Student: The target is the PsbP protein from Flavobacteriaceae.

Its sequence is: MKKTIIGIIIIFLSGLKLFSQNTYTVDKFNISFETTEKLEFSLVETENVASFENDNVAVDIEIIPIEQESKKFRKNLKKGAKEIAKDFGLKKIKDGGKLLKVDNGYYVKGLDFDEGTKYPVIIIAALNYDKGIAYEISIDCYNLNETESNRIINSIKLVK

The starting binder is: MKPKIKVEQLLSPLSPAEAREFKRFVRRLRTKRFYRYLYDLLKKNPDNSAIFSFGGVRVRLVLE

Predicted starting complex, target first:
Amino acid sequence: MKKTIIGIIIIFLSGLKLFSQNTYTVDKFNISFETTEKLEFSLVETENVASFENDNVAVDIEIIPIEQESKKFRKNLKKGAKEIAKDFGLKKIKDGGKLLKVDNGYYVKGLDFDEGTKYPVIIIAALNYDKGIAYEISIDCYNLNETESNRIINSIKLVK
Amino acid sequence: MKPKIKVEQLLSPLSPAEAREFKRFVRRLRTKRFYRYLYDLLKKNPDNSAIFSFGGVRVRLVLE
């Protein structure tokens, strides 16, 4: 059964600094993330890719069976993420770190170009051993600052 | 090795949003894993081709 849950976390302002967050969940992929951005969802079933995007950002989540990733990829997600970023032709690829809410996840940051304008791209490699899924995720930050993109990265979690 | 996957767009000119989607698809195709997946899929078809959709973009992939 396929379920896509798009949740909006509405926080009534009881102080000066509370903001609404939207939760984006792909039930079929057992993964979710959060952002204040209002994103349009599409599912590319023939490629097992879920996309969430607007004019400011695109989040692409691809799944594959874990056994189709190399043993080296599974042992070293940092190298896995860097290899994806390099294959994408990203420039100035830098280490990011481990995901906060996913035991087996790592991200890197690089740069790409859209009509001559440079923009950040985040590449994430992650594993869900319970479901036998590997994730290859990209976040294209066409017009999204680093604080907000880091919030997306830090919100990524596996769902049952 | 000379075989390669050709990408043919089946729709009229892309909107800016569709162009971004298409660029991200082409970028993903540059990975060895995704390329091999599509190559194997196309090889199974009698005409070595298939039509793929992502968002509002449709493309034909063909083995040369």

Tutor: All structures and effects on binding here are a model's predictions, plausible guesses rather than measurements.

Student: With the starting binder as the reference, what does the edit L29→A do?

Tutor: It is predicted to be very harmful. Neither leucine nor alanine at this spot in the binder's first helix keeps a contact with the target. Elsewhere, binder R28 loses its salt bridge to target E62, and binder E21 no longer rests against target E53. The leucine may hold the helix in position from within the binder.

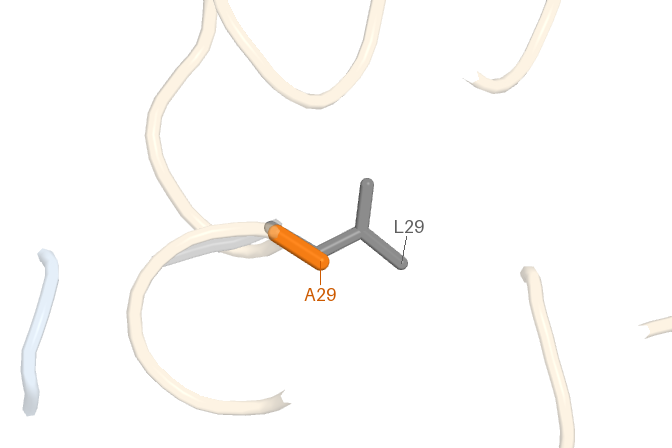
L29→A is shown with the old side chain gray and the new one orange; target residues, blue in close-ups, are too distant to appear. Here and below, any dashes link polar atoms that lie close in one sampled model; the description keeps to bonds found in a majority of the models.

Student: What about R27→Y with F52→W?

Tutor: This mutant is also predicted to be very harmful. In the reference, binder R27 on the first helix lies against target F88 and forms salt bridges with D112 and D140. Binder F52, on the second strand, leans on target T46. The mutant cannot be placed reliably, so its contacts are unknown. Losing a positive charge beside the aspartates is a plausible cause, though the bulkier tryptophan may contribute.

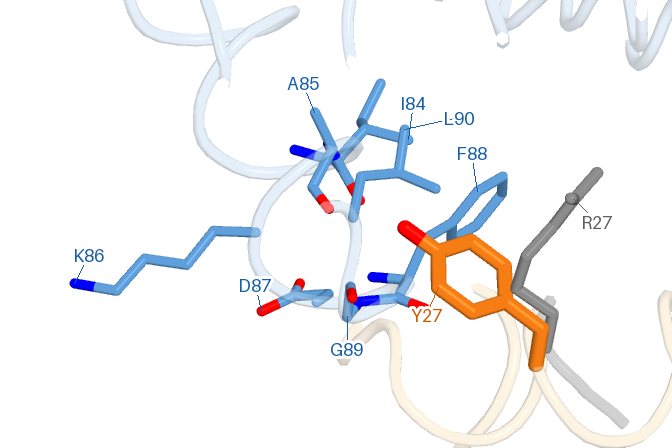
R27→Y is overlaid on the reference pose near target I84, D87 and F88.

Student: How do K23→E, R27→N and R28→K fare together?

Tutor: They are predicted to be severely harmful. All three original residues reach from the first helix to target acids: K23 to D112, R27 to D112 and D140, and R28 to D60 and E62. The edits reverse one charge, remove another and replace arginine's broad charged tip with lysine's smaller one. No dependable binding arrangement emerges, probably because the helix matches this acidic surface less well.

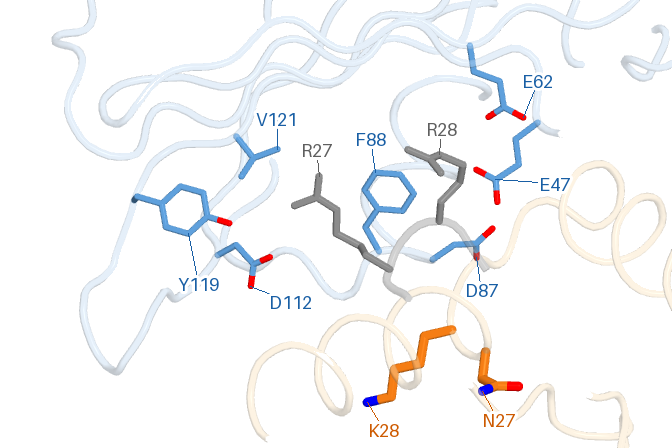
R28→K and R27→N are overlaid on the reference pose near target E62, F88 and D112.

Student: And R20→F with R24→I?

Tutor: The pair is predicted to be very harmful. On the first helix, binder R20 pairs with target D114, hydrogen bonds to the D55 backbone and rests on Y142. Binder R24 forms salt bridges with target E53 and D60 and a hydrogen bond with Y142. Hydrophobic side chains cannot supply those polar interactions, which may be why the mutant's placement is uncertain.

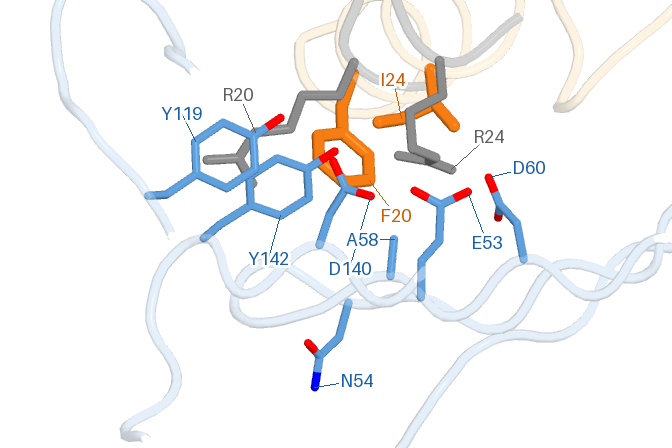
R20→F and R24→I are overlaid on the reference pose near target E53, D60 and Y142.

Student: What happens with R28→M alone?

Tutor: That edit is predicted to be very harmful by itself. Binder R28 lies against target V49 while pairing with D60 and E62. Methionine is long and flexible but uncharged, and the model finds no convincing fit for it. This suggests that length alone is insufficient here.

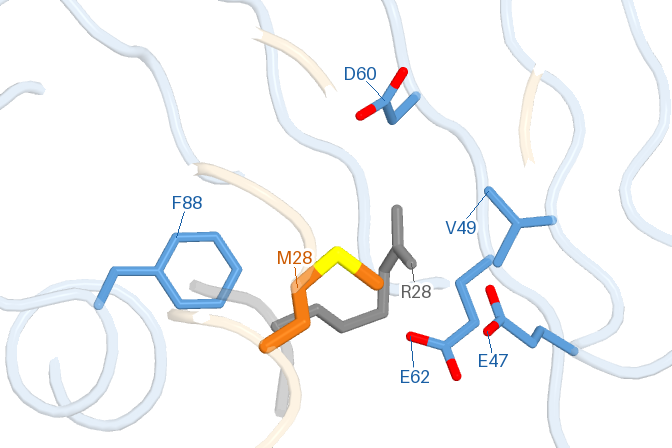
R28→M is overlaid on the reference pose near target V49, D60 and E62.

Student: What does Y37→Q do?

Tutor: It is predicted to be helpful, and this mutant becomes the reference. Binder Y37, on the second helix, only grazes target T46, whereas glutamine hydrogen bonds to target Q68. Binder R30 also gains a hydrogen bond to the target's F88 backbone, although binder F54 loses contact with target V44. A flexible amide may suit this polar spot better than a little-used ring.

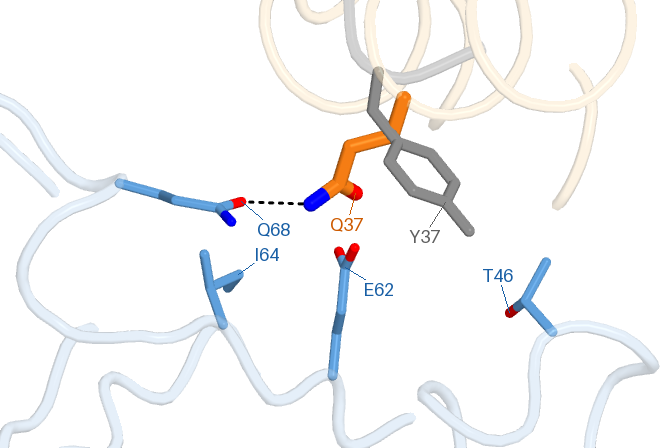
Y37→Q is shown with target T46, E62, I64 and Q68.

Student: How about T31→Y, F34→L and Q37→R?

Tutor: Together they are predicted to be very harmful. In the binder's loop after the first helix, T31 touches target F88, while tyrosine also reaches I84 and D87 and hydrogen bonds to E136. On the second helix, position 34 trades a faint contact with target E62 for packing against E47, and position 37 trades its bond to target Q68 for contact with N48. Binder R30 loses its bond to target F88, and binder R33 its salt bridge to target E62. Those losses may outweigh the added packing, but no single edit can be blamed.

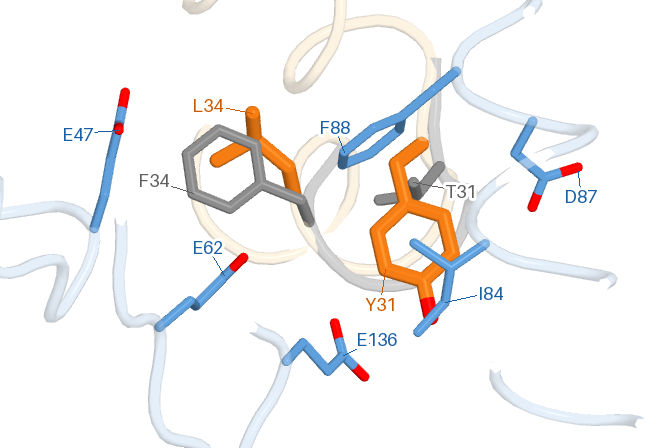
T31→Y and F34→L are shown with target E47, E62, I84, D87, F88 and E136.

Student: What about R30→Y?

Tutor: A strongly harmful effect is predicted. Binder R30, at the end of the first helix, rests against target D87 and hydrogen bonds to the F88 backbone. With tyrosine, the binder has no trustworthy placement. A rigid, neutral ring probably cannot reproduce arginine's reach to that backbone or its attraction to the nearby acid.

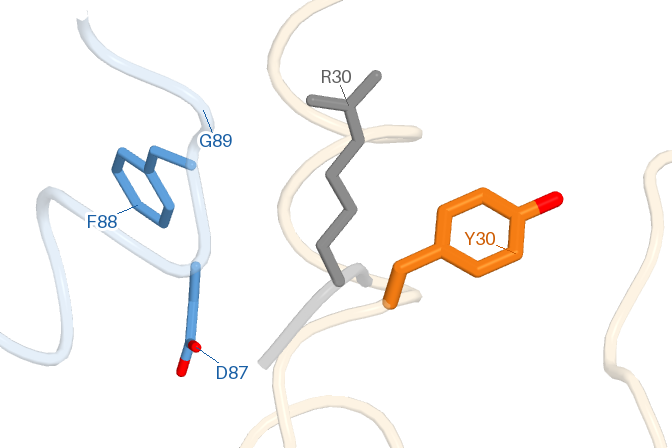
R30→Y is overlaid on the reference pose near target D87, F88 and G89.

Student: And E21→R with T31→R?

Tutor: These are predicted to be helpful, and both join Y37→Q in the reference. Binder E21, on the first helix, puts a negative charge near target E53, and arginine turns that likely repulsion into a salt bridge. In the loop, where T31 touches target F88, arginine forms salt bridges with target E69, E83, D87 and E136 and lies along I84. Meanwhile, binder R20 shifts its salt bridge from target D114 to D55. Both edits bring positive charge to acids, so either or both could explain the gain.

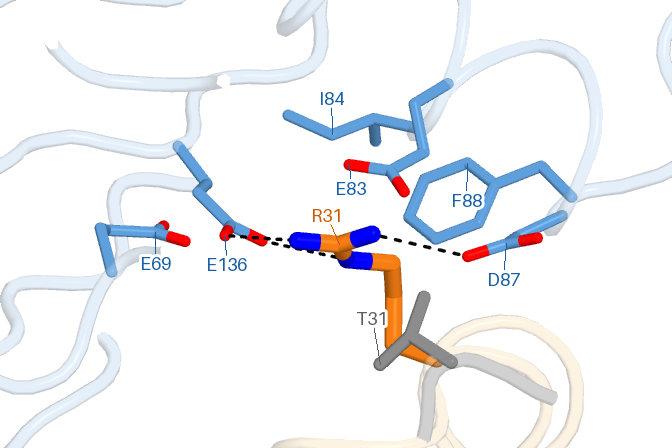
T31→R is shown with target E69, E83, I84, D87 and E136.

Student: What comes of R20→Y with R28→I?

Tutor: The combination is predicted to be very harmful. It removes the charges that pair binder R20 with target D55 and binder R28 with target D60 and E62, and the mutant cannot be positioned with confidence. That agrees with R28→M, although the share due to position 20 is unknown.

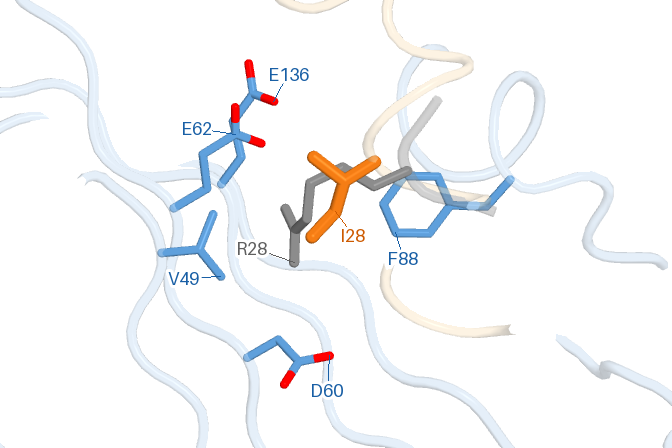
R28→I is shown with target V49, D60 and E62.

Student: How does the mutant with K23→R, R24→M and F54→S do?

Tutor: It is predicted to be severely harmful. In this reference, binder K23 pairs with target D114, binder R24 with target E53 and D60, and binder F54 on the second strand again touches target V44. The mutant's contacts are unresolved. Since position 23 stays positive, the lost charge at 24 and the lost ring at 54 seem likelier causes.

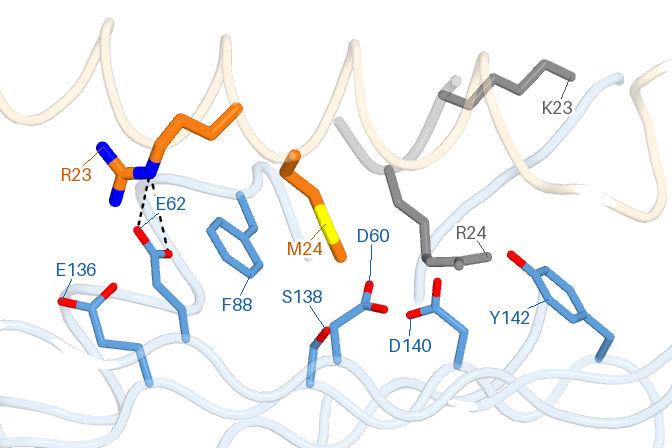
R24→M and K23→R are shown with target D60, E62, D140 and Y142.

Student: What about R24→Q alone?

Tutor: It is predicted to be harmful, though less drastically. Glutamine keeps the hydrogen bond to target Y142 but gives up the salt bridges to E53 and D60 and the packing against A58, D60 and D140. Binder R33 gains a contact with target Q68. A neutral polar side chain seems to do only part of the job at position 24, so the reference keeps arginine.

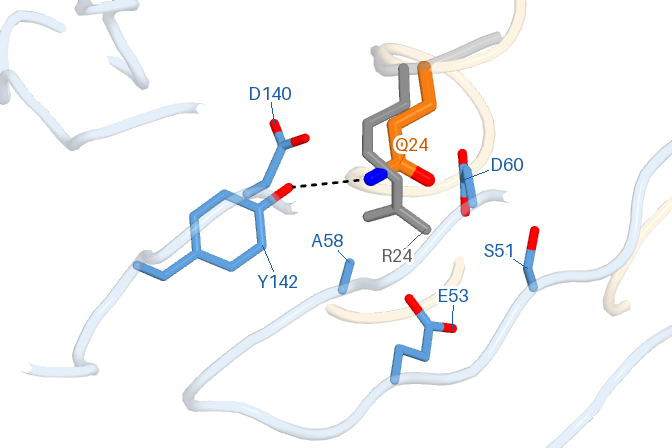
R24→Q is shown with target E53, A58, D60, D140 and Y142.

Student: And if R24→Q comes with R28→L?

Tutor: Then the prediction is very harmful. Binder R24 and R28 both pair with target D60 in the reference, and without them no reliable complex emerges. Because R24→Q alone costs less, the extra damage points to R28→L. Leucine might still touch target V49, but it cannot form salt bridges with D60 or E62.

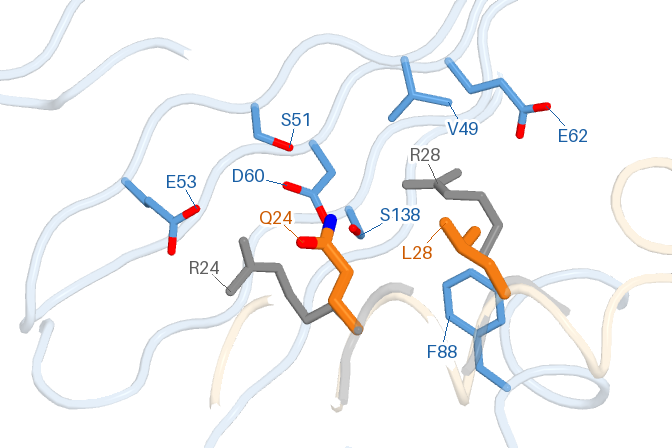
R24→Q and R28→L are overlaid on the reference pose near target V49, E53, D60 and E62.

Student: What do R33→N, L41→I and F52→I do?

Tutor: They are predicted to be helpful, and all three enter the reference. On the binder's second helix, N33 keeps the contact with target I64 but loses arginine's salt bridges to E62 and E136. Binder I41 brushes target T46, where leucine has no lasting contact. On the strand, F52 rests on target E45 and T46, while I52 only skims V44 and E45. Binder R20 returns to its salt bridge with target D114, and binder R28 loses the one with target D60. These contacts do not readily explain the improvement.

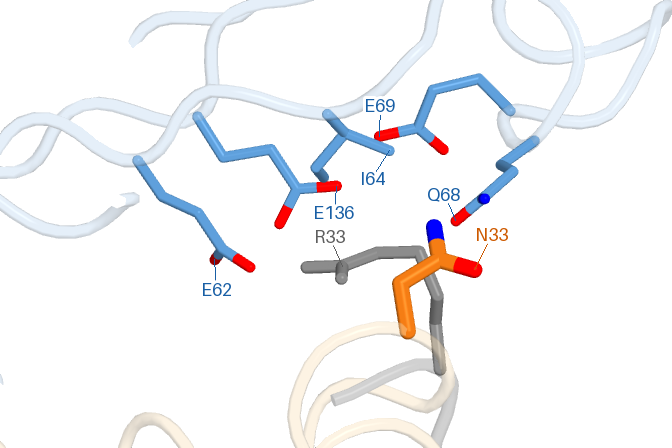
R33→N is shown with target E62, I64 and E136.

Student: How about K23→E, R24→K and R28→E?

Tutor: This set is predicted to be very harmful. Binder K23 now pairs with target D112, R24 with target E53 and D60, and R28 with target E62. Glutamates at 23 and 28 would face like charges, which probably explains why the mutant finds no settled position. Whether lysine alone could serve at 24 remains open.

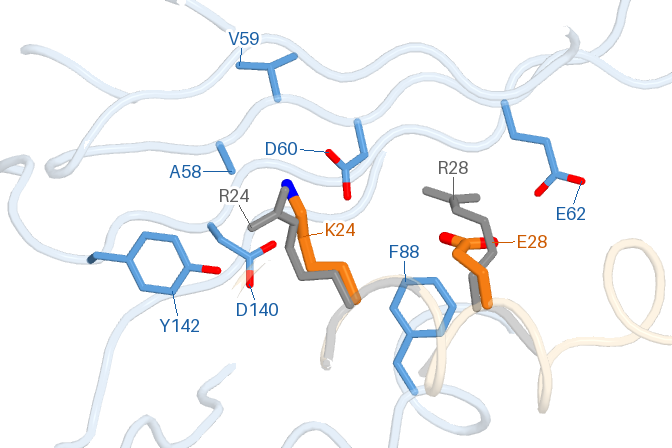
R24→K and R28→E are overlaid on the reference pose near target D60, E62, D140 and Y142.

Student: What does G55→Q do?

Tutor: It is predicted to be harmful, so glycine stays. Binder G55, in the loop after the second strand, makes only slight contact with target S42. Glutamine rests against target S51 and hydrogen bonds to it, and binder R36 gains a bond to target Q68. However, the backbone hydrogen bond between binder S53 and target E45 disappears. Glycine's flexibility may allow a turn that keeps those backbones aligned.

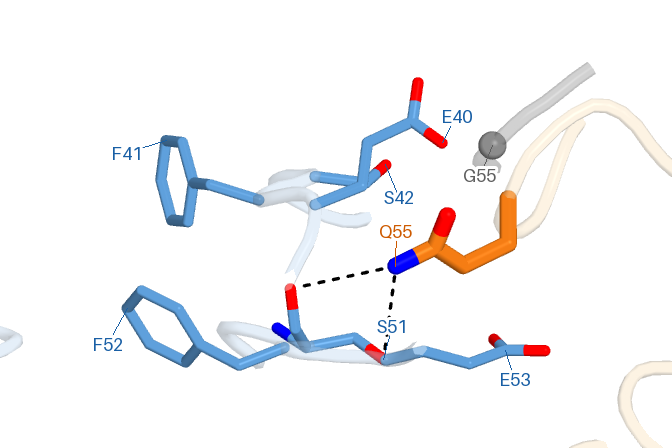
G55→Q is shown with target S42, S51 and E53.

Student: Which design is best overall?

Tutor: The one carrying E21→R, T31→R, R33→N, Y37→Q, L41→I and F52→I. It is predicted to be far better than the start, and its interface is modelled with confidence.

Its sequence is: MKPKIKVEQLLSPLSPAEARRFKRFVRRLRRKNFYRQLYDILKKNPDNSAIISFGGVRVRLVLE

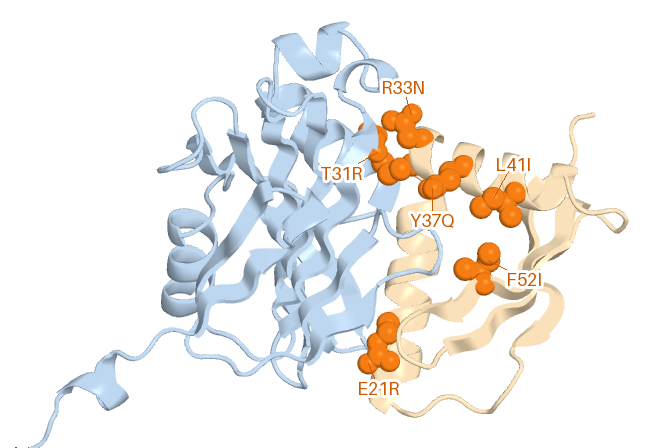
The whole final complex is shown with the target pale blue, the binder pale orange and side chains that differ from the start as orange spheres.

Student: So what does this target want from a binder?

Tutor: The predictions favor a positively charged helix facing the target's acids. Single edits support arginine at binder position 24, against target E53 and D60, at 28, against target E62, and at 30, against target D87 and the F88 backbone. Binder R20, K23 and R27 meet target D114, D112 and D140, while binder R21 reaches target E53 and binder R31 reaches target E69, D87 and E136. Evidence for those five comes only from combined edits.

Around that core, the favored binder has neutral amides at 33 and 37, with N33 against target I64 and Q37 now bonding to target N48. Binder F34 and F54 lay their rings against target V49 and V44, respectively, and the backbone of binder S53 pairs with that of target E45.

The predictions argue against neutral or acidic replacements for the first helix's interface arginines and lysine. They also favor keeping binder L29 and G55, which contact the target little or not at all but may hold the binding surface in shape.